The target is a nucleotidyltransferase domain-containing protein from Prevotella: MEARLYGSEARGDARPDSDIDLLILVDQPTVTGKDEDAIFAPLYQLELQSGVIINPLIIPKSQWGANVSPFYINVENEGVVL

The starting binder is an antibody Fv: VH: QVQLQESGPGLVKPSETLSLTCTVSGGYIGFSFLYWGWIRQPPGKGLEWIGSINYRGSANYNPSLKSRVTISVDTSKNQFSLKMNSMTAADTAVYYCARDFVVKYLFDGPAYLYYFDYWGQGTLVTVSS VL: QSALTQPPSVSGAPGQRVAISCTGSSANIGDGYNVHWYQQLPRTAPKLLIYGGSLRPSGVPDRFSGSQSGTSASLVITGLQPEDEADYFCQSVDDESGVLVFGTGTKVTVL

In silico complex, binder last:
């Protein structure tokens, strides 16, 4: 499992009330609704404690970069590996 | 597994208000990073986004429908709802609820990922006297 | 005006390749908005097929692929099977109108 920060926080142009955009690359070939909930629940608890909104996007590693899209290009150009 | 189920009347008289509810199971509607949407499809035609709402009640609407549509959310019931005023025969459609996944390219810019990853089965609403 | 244009129908024999175009404008696909695709089997709800231009959710086989360039996107189905007979809709964001826009829809017929 790998996490990357992207969006305004990664670029350094975030406003004080900006969400944290988080890309989560998982080793498994697919992501089910149960897999999502297992990741979402702890991140939501962190949001409640910190007051900062975290927007997670969960993608299989095997699909990341298999085809190039505008989203892929933007995250590869601006993302920060955590 | 997240499941969405529409409920409400299948028949509405012209000029009356449609009221639909979507019940979410196998997931939590109050996650701050999710939106919950309504989409409709007239018989034999394409899809039209009506609007979407987040857990705090912040809603965005299709401008063509905004004047007569209200979407609301009740996190305690894990439900969100659609009201549409002044129904006409042109509003006859299958109404779907859906979970929206949204990623913005810029903080205050338009979302460059905005897709509907879970859908209800749909409910036909007929507007007839 | 703000709809994404798709051919009304495409057809192919089992095992063949079909492609579905989705044509937008500089206000949507051409401004870097990703295209998503939905499959709608007869009398069922749409199901997410491709998101983020090319990503597949759980349960979607890799014979479905998406790509986009300029103001257009394409969904390709290889190894066409009878169960692929359905309506297919593309979808994106239109920044000029502020709406989520769907394509006009394409019926895939398996001969």
């Amino acid at each position: 499992m790998e996490a990357r920060l992207y969006g305004s926080e990664a670029r350094g142009d975030a406003r004080p009330d900006s969400d944290i955009d988080l890309l989560i690359l998982v080793d498994q070939p697919t992501v089910t609704g149960k897999d999502e909930d297992a990741i979402f629940a702890p991140l939501y608890q962190l949001e409640l404690q910190s007051g900062v909104i975290i927007n997670p996007l969960i993608i299989p590693k095997s699909q990341w970069g298999a085809n190039v899209s505008p989203f892929y290009i933007n995250v590869e150009n601006e993302g920060v590996v955590l | 597994q997240v499941q969405l189920q529409e409920s409400g009347p299948g028949l509405v008289k012209p000029s009356e208000t449609l009221s639909l509810t979507c019940t979410v199971s196998g997931g939590y509607i109050g996650f701050s990073f999710l939106y919950w949407g309504w989409i409709r499809q007239p018989p034999g035609k394409g899809l039209e986004w009506i609007g979407s709402i987040n857990y705090r009640g912040s809603a965005n609407y299709n401008p063509s429908l905004k004047s007569r549509v209200t979407i609301s959310v009740d996190t305690s019931k894990n439900q969100f709802s659609l009201k549409m005023n002044s129904m006409t025969a042109a509003d006859t459609a299958v109404y779907y609820c859906a979970r929206d996944f949204v990623v913005k390219y810029l903080f205050d810019g338009p979302a460059y990922l905005y897709y509907f990853d879970y859908w209800g089965q749909g409910t036909l609403v007929t507007v007839s006297s | 005006q703000s709809a994404l244009t798709q051919p009304p129908s495409v057809s192919g024999a089992p095992g063949q390749r079909v492609a579905i175009s989705c044509t937008g404008s500089s206000a949507n696909i051409g401004d870097g908005y990703n295209v998503h695709w939905y499959q709608q089997l007869p009398r069922t709800a749409p199901k997410l097929l491709i998101y983020g231009g090319s990503l597949r959710p759980s349960g979607v086989p890799d014979r479905f692929s998406g790509s986009q360039s300029g103001t257009s996107a394409s969904l390709v189905i290889t190894g066409l099977q009878p169960e692929d007979e359905a309506d297919y809709f593309c979808q994106s964001v239109d920044d000029e109108s502020g709406v989520l826009v769907f394509g006009t829809g394409t019926k895939v017929t398996v001969l």

Binder residues are labeled HC (heavy chain) or LC (light chain), and unlabeled residues belong to the target. Numbering runs sequentially along each chain and follows no antibody scheme. Every structure and binding outcome here is predicted from a modeled interface, not measured.

The site includes a helix bearing Glu36, Phe40, Tyr44 and Glu47, a strand through Asn55, Pro56 and Leu57, and a stretch from Gln63 to Asn74. CDR-H1 lies against the helix and strand, and CDR-L2 meets the third region. CDR-H3 touches all three and reaches Tyr6, Arg11 and Arg15. Each round makes one or more swaps in the parent sequence, the best design so far.

## Round 1: HC Phe33

HC Phe33→Tyr adds a hydroxyl to a ring that rests against Phe40, Asn55 and Pro56. With this swap present, the binder's hold is predicted to loosen, so the parent stays. No reliable pose emerges, but this largely nonpolar spot may accommodate a hydroxyl poorly.

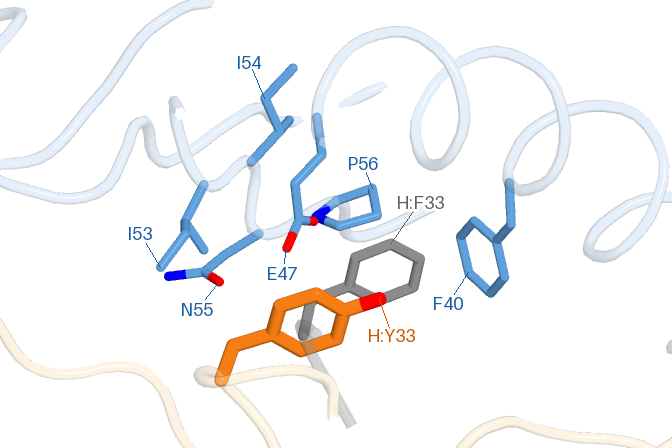
HC Phe33→Tyr, with the old side chain gray, the new one orange, and target residues including Phe40, Asn55 and Pro56 blue. Each close-up shows one of several predicted models, with close polar atoms joined by dashes; a bond that most other predictions lack is treated as absent in the text.

## Round 2: HC Phe33, LC Arg56

HC Phe33→Gly removes that ring, while LC Arg56→Ala trims a residue with a backbone hydrogen bond to Gln63. Modeling suggests that the binder loses affinity, and both swaps are dropped. The pose is uncertain. Lost ring packing is a plausible cause, since alanine can still make backbone bonds.

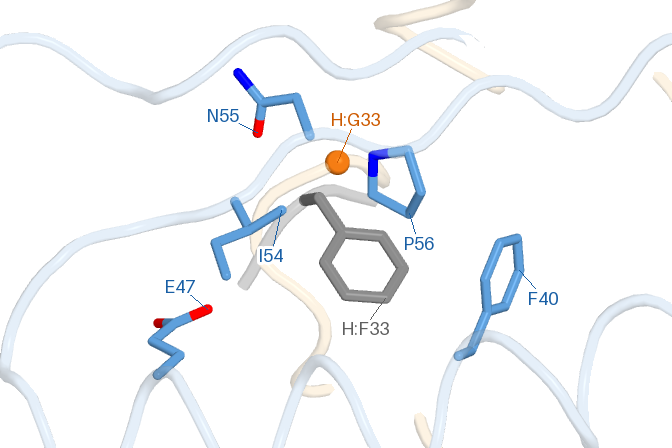
HC Phe33→Gly, overlaid on the earlier pose, near Phe40 and Pro56.

## Round 3: LC Gly52, Ser54 and Ser58

LC Gly52→Tyr, LC Ser54→Gln and LC Ser58→Ile enlarge three residues. The first has a backbone hydrogen bond to Ser69, the second contacts Asn67, and the third grazes Thr30 through Thr32. The swaps yield a binder expected to grip less firmly than the parent, which stands. The variant cannot be placed reliably, though added bulk may crowd this loop.

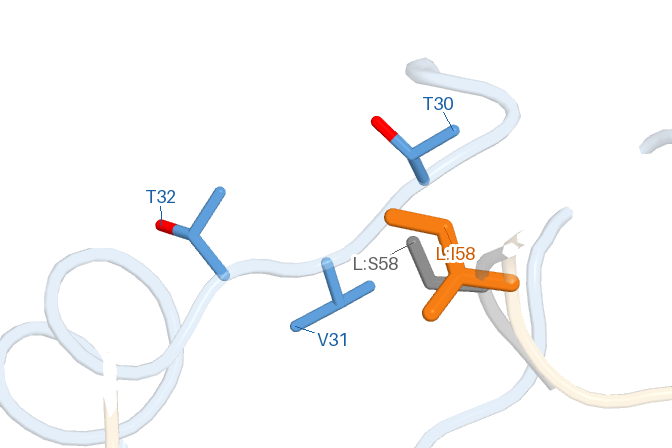
LC Ser58→Ile beside Thr30, Val31 and Thr32.

## Round 4: HC Phe33 and Leu113

HC Phe33→Leu replaces the ring against Phe40 and Pro56, and HC Leu113→Met alters a contact with Phe71. Predicted binding strength seems lower than for the parent, so neither is kept. Without a dependable pose, the result only hints that hydrophobicity cannot substitute for shape.

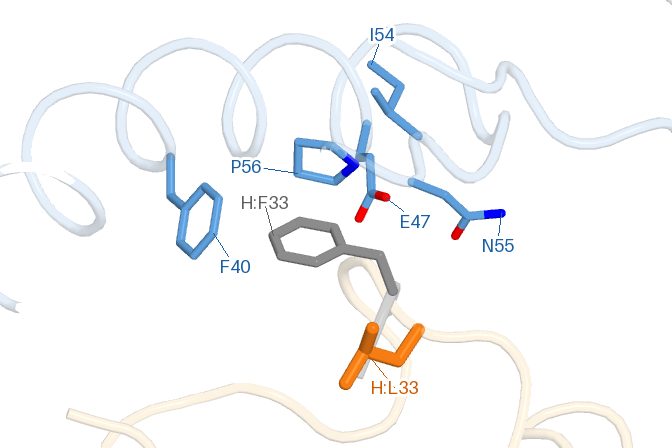
HC Phe33→Leu near Phe40, Asn55 and Pro56.

## Round 5: HC Phe101

HC Phe101→Arg puts a positive charge where a ring lies on Pro56 and Leu57. Provided this swap is present, the modeled hold tightens greatly, and the variant becomes the parent sequence.

The arginine hydrogen-bonds to the Pro56 backbone. HC Val102 gains a backbone bond to Asn55, HC Ser32 meets Ile53 and LC Asn34 meets Pro70, while HC Tyr105 leaves Asn74. The strand probably rewards a hydrogen-bond donor, which phenylalanine's side chain lacks, and nearby Glu36 may favor the charge.

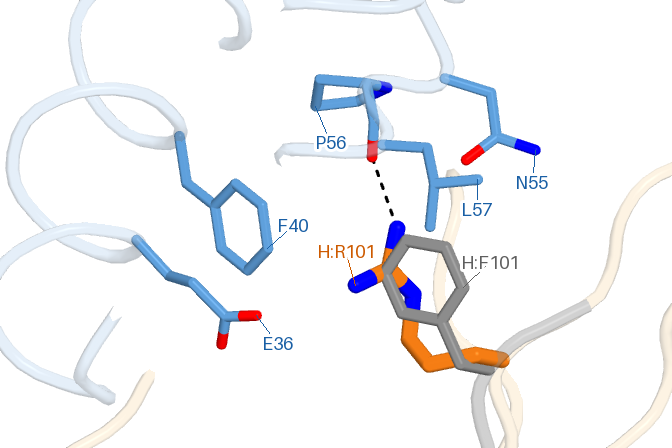
HC Phe101→Arg among Glu36, Asn55, Pro56 and Leu57.

## Round 6: HC Gly30, LC Leu55

HC Gly30→Ser changes a residue that skims Tyr44, and LC Leu55→Phe enlarges one touching Ile59 and Gln63. Modeling suggests a gain in affinity, and both swaps join the parent sequence.

The serine hydrogen-bonds to Tyr44, and the phenylalanine adds Trp64 and Phe71 to the old contacts, although HC Phe31 loses Ala41. The larger ring plausibly fills an aromatic patch, but either swap could account for the gain.

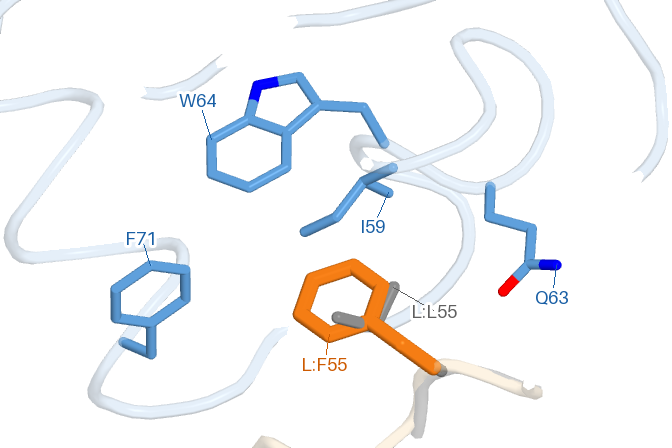
LC Leu55→Phe with Ile59, Gln63, Trp64 and Phe71.

## Round 7: HC Tyr28 and Leu113

HC Tyr28→Pro changes a residue with no stable contact in this parent, and HC Leu113→Phe enlarges one against Phe71. The pair yields a binder predicted to grip far less firmly, and is discarded. The proline stays unengaged and the phenylalanine still meets Phe71. HC Tyr105 regains Asn74, while LC Asn34 loses Pro70. These shifts hardly explain so large a drop, and loop strain or crowding may contribute.

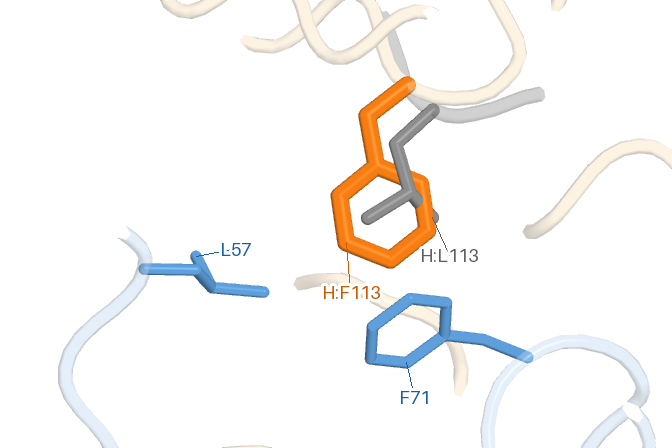
HC Leu113→Phe beside Leu57 and Phe71.

## Round 8: HC Val103, LC Gly53

HC Val103→Ile extends a side chain on Tyr6, and LC Gly53→Phe adds a ring where glycine brushes Ser69. Computed binding strength seems lower than for the parent, which is retained.

The isoleucine keeps Tyr6, and the ring covers Asn67 through Ser69. Despite further new contacts, LC Asn34 loses Pro70 and its bond to the Phe71 backbone, and HC Arg101 loses the salt bridge it makes with Glu36 in the parent. The extra packing may displace more useful interactions.

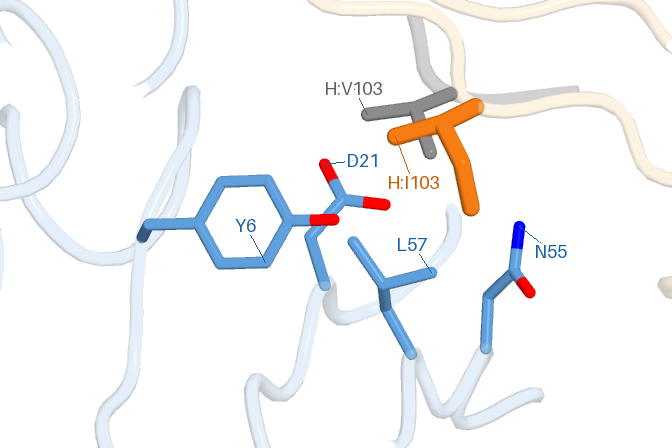
HC Val103→Ile near Tyr6, Asp21, Asn55 and Leu57.

## Round 9: HC Val103

HC Val103→Ile now comes alone at the Tyr6 contact. With it present, the predicted hold stays about the same, and the parent is unchanged. The isoleucine still touches Tyr6, while HC Arg101 trades its Glu36 salt bridge for a hydrogen bond to Asn55. This points to LC Gly53→Phe as the likely liability in round 8.

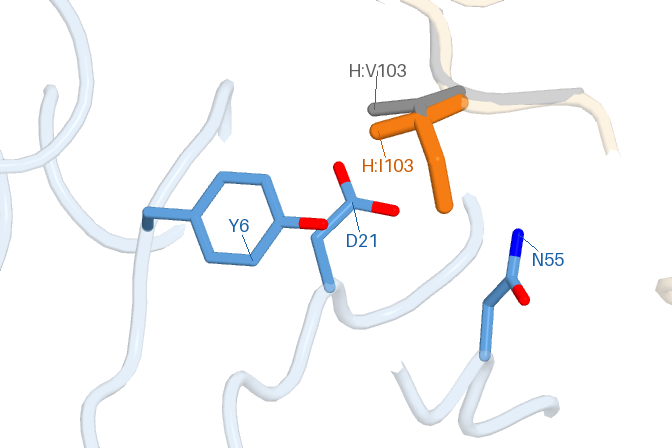
HC Val103→Ile with Tyr6, Asp21 and Asn55.

## Round 10: HC Leu106

HC Leu106→Ile moves the branch in a side chain that only grazes Arg11 and Asp13. Modeling suggests that affinity falls, so leucine stays. The isoleucine skims Arg11, but the HC Ser30 bond to Tyr44 and the HC Arg101 bridge to Glu36 disappear. Branching nearer the backbone may shift the loop.

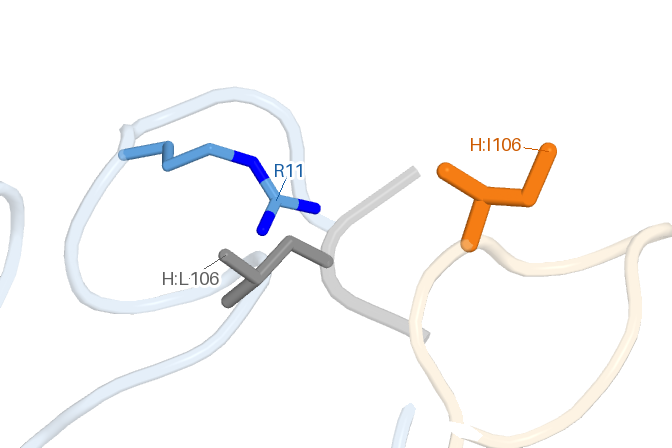
HC Leu106→Ile near Arg11, with the old binder overlaid on the new pose.

## Round 11: HC Leu113, LC Asn34

HC Leu113→Met and LC Asn34→Trp change two neighbors of Phe71. The asparagine also touches Pro70 and hydrogen-bonds to the Phe71 backbone. The resulting binder is expected to grip far less firmly, and is set aside.

The methionine moves to Leu57, and the tryptophan touches Phe71 without the bond. LC Phe55 loses Phe71, and bonds to Ser69 and Tyr44 vanish. Together the swaps appear to disrupt a closely fitted cluster.

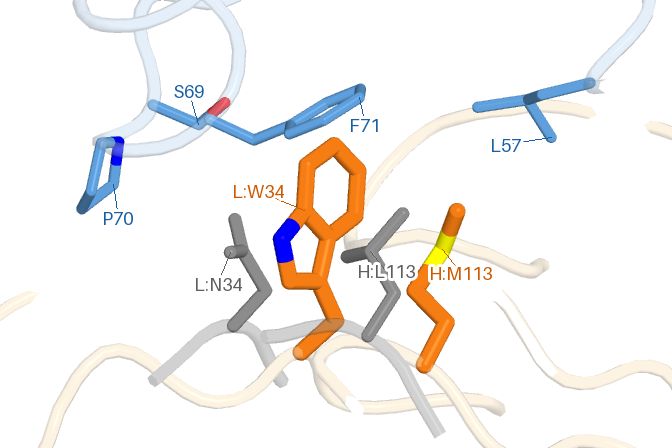
LC Asn34→Trp and HC Leu113→Met around Leu57, Pro70 and Phe71.

## Round 12: HC Arg101 and Tyr105

HC Arg101→Thr shortens the partner of Glu36 and the Pro56 backbone, while HC Tyr105→Arg changes a residue now just brushing Arg11. Predicted binding strength seems far lower, and the parent stands.

The threonine merely grazes Leu57, and the new arginine only skims Arg11. Bonds to Asn55 and Tyr44 go too, as does the LC Phe55 contact with Phe71. Threonine probably lacks the necessary reach and charge, though a positive charge near Arg11 could also hurt.

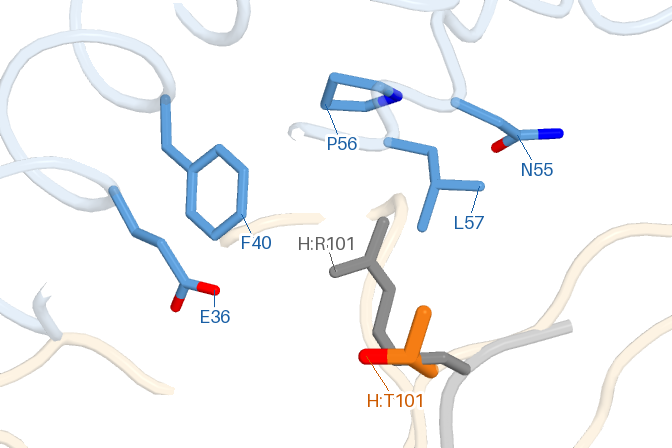
HC Arg101→Thr near Glu36, Pro56 and Leu57.

## Round 13: HC Phe33, LC Ser54

HC Phe33→Leu removes the ring from Phe40, Asn55 and Pro56, and LC Ser54→Lys lengthens the neighbor of Asn67. With both present, the hold is predicted to loosen sharply, so neither is kept. There is no trustworthy pose, but the leucine shared with round 4 is a suspect.

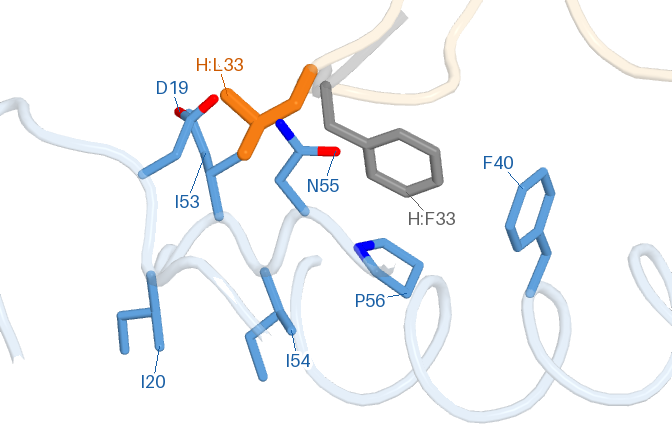
HC Phe33→Leu, overlaid on the earlier pose, near Phe40, Ile53 and Pro56.

## Round 14: HC Leu106 and Asp108

HC Leu106→Phe and HC Asp108→Tyr replace residues in light contact, the first with Arg11 and Asp13 and the second with Arg15. Modeling suggests that the binder loses affinity, and the parent remains. The phenylalanine only brushes Arg11, and the tyrosine finds no lasting partner. HC Arg101 exchanges Glu36 for Asn55, and HC Ser30 loses its Tyr44 bond. This charged edge seems to offer the rings little.

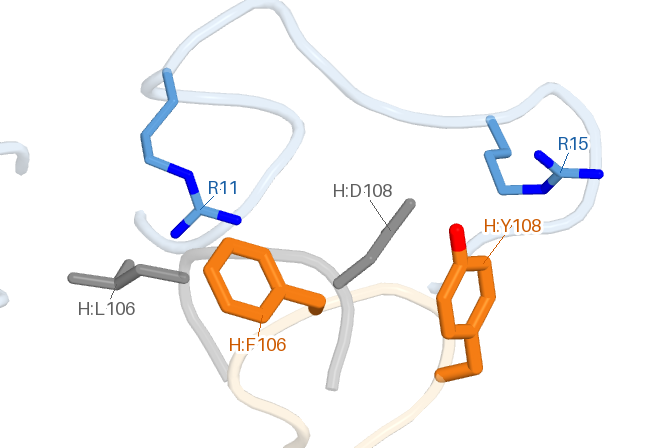
HC Leu106→Phe and HC Asp108→Tyr near Arg11 and Arg15, with the old binder overlaid on the new pose.

## Round 15: HC Tyr55

HC Tyr55→His changes a CDR-H2 residue that scarcely reaches Glu47. It yields a binder predicted to grip about as firmly as the parent, which is kept. The histidine makes no stable contact, suggesting that this position contributes little.

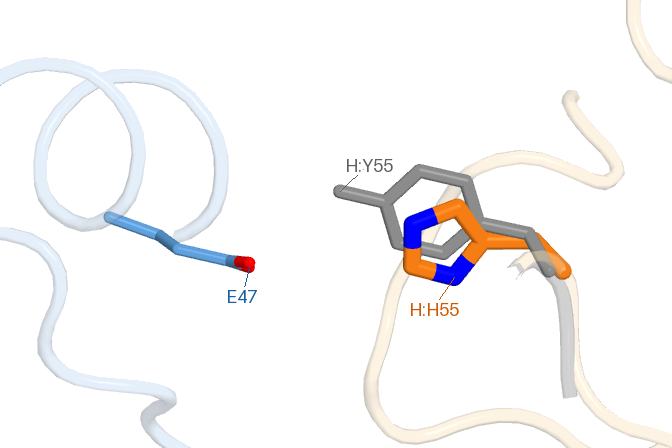
HC Tyr55→His near Glu47.

## Round 16: HC Phe33

HC Phe33→Met substitutes a flexible chain for the ring on Phe40, Asn55 and Pro56. Computed binding strength seems far lower, so phenylalanine stays. The methionine touches Ile53 and Asn55 but misses Phe40 and Pro56. HC Leu34 picks up Phe40, and HC Ser30 loses its Tyr44 bond. Taken with the earlier swaps here, this suggests a preference for a flat, nonpolar ring.

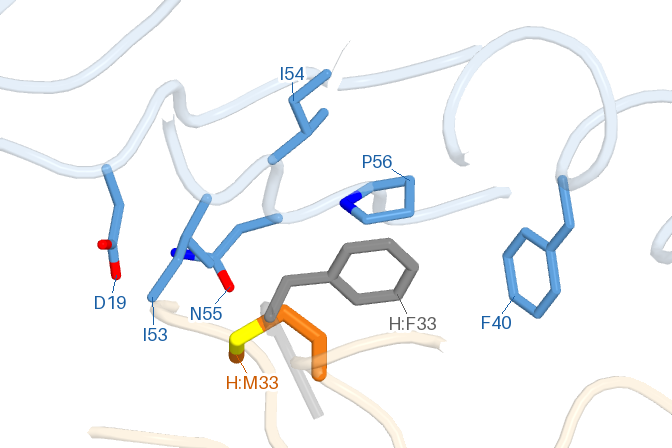
HC Phe33→Met among Phe40, Ile53, Asn55 and Pro56.

## Round 17: HC Tyr112

HC Tyr112→Pro replaces a residue that lies against Phe71 and hydrogen-bonds to Asn74 and the Pro70 backbone. Provided proline is present, the modeled hold loosens greatly, and the swap is dropped. Proline keeps none of those contacts, and the HC Ser30 bond to Tyr44 and HC Arg101 bridge to Glu36 also go. A distorted loop may compound the loss of ring and hydroxyl.

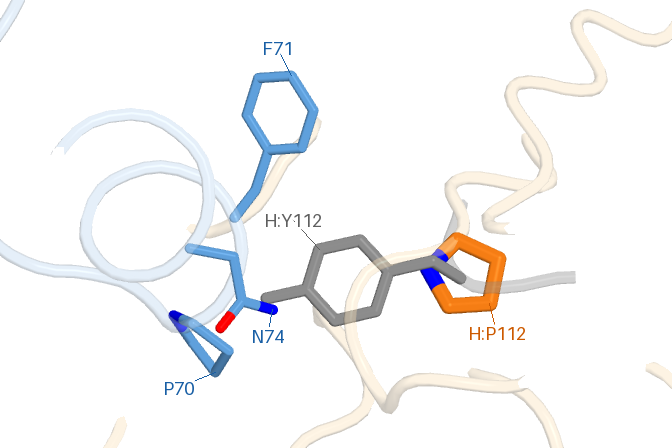
HC Tyr112→Pro beside Pro70, Phe71 and Asn74.

## Round 18: HC Phe31, Val103 and Asp117

HC Phe31→Leu shrinks a residue on Phe40 and Tyr44, HC Val103→Ile extends the one on Tyr6, and HC Asp117→Asn removes a negative charge near Glu36. Modeling suggests that the binder gains affinity, and all three are carried forward.

The leucine keeps both contacts, the isoleucine adds Leu57, and the asparagine lightly touches Glu36. HC Gln1 reaches Gly33 and Asp37, and HC Tyr28 meets Asp37, while HC Ser30 loses its Tyr44 bond. Relief of charge repulsion is a plausible reason, since the isoleucine alone changes little, but no swap can be credited individually.

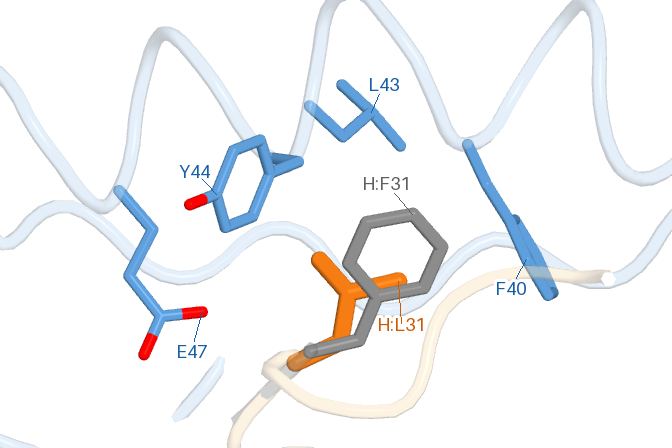
HC Phe31→Leu with Phe40, Leu43, Tyr44 and Glu47.

## What the predictions favor

The best design overall comes from round 18: VH: QVQLQESGPGLVKPSETLSLTCTVSGGYISLSFLYWGWIRQPPGKGLEWIGSINYRGSANYNPSLKSRVTISVDTSKNQFSLKMNSMTAADTAVYYCARDRVIKYLFDGPAYLYYFNYWGQGTLVTVSS VL: QSALTQPPSVSGAPGQRVAISCTGSSANIGDGYNVHWYQQLPRTAPKLLIYGGSFRPSGVPDRFSGSQSGTSASLVITGLQPEDEADYFCQSVDDESGVLVFGTGTKVTVL

It carries HC Gly30→Ser, HC Phe31→Leu, HC Phe101→Arg, HC Val103→Ile, HC Asp117→Asn and LC Leu55→Phe. Its interface is modeled with confidence, and it is predicted to bind far better than the starting antibody.

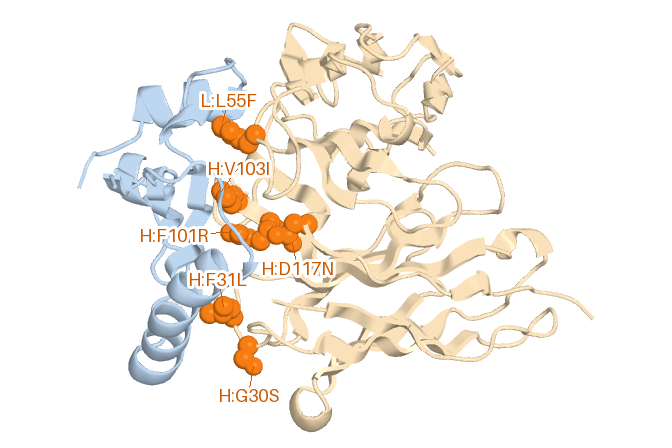
The final complex, with the target pale blue, the binder pale orange and the changed side chains as orange spheres.

The predictions favor a long, positive hydrogen-bond donor at HC 101, where arginine links Glu36, Asn55 and the Pro56 backbone. This is the only gain traced to a single swap. HC Arg99 also pairs with Glu36, and a neutral residue at HC 117 probably suits that acid.

They also favor phenylalanine at HC 33, between Phe40 and the strand, and a fitted cluster around Phe71: HC Tyr112 with its ring and hydroxyl, aliphatic HC Leu113, small polar LC Asn34 and probably aromatic LC Phe55. Leucine suffices at HC 31, and valine or isoleucine at HC 103.

The models argue against replacing HC Phe33 or HC Leu106, putting proline into the contact loops, and enlarging the small residues at LC 52 to 54, although several of these cautions rest on combined swaps.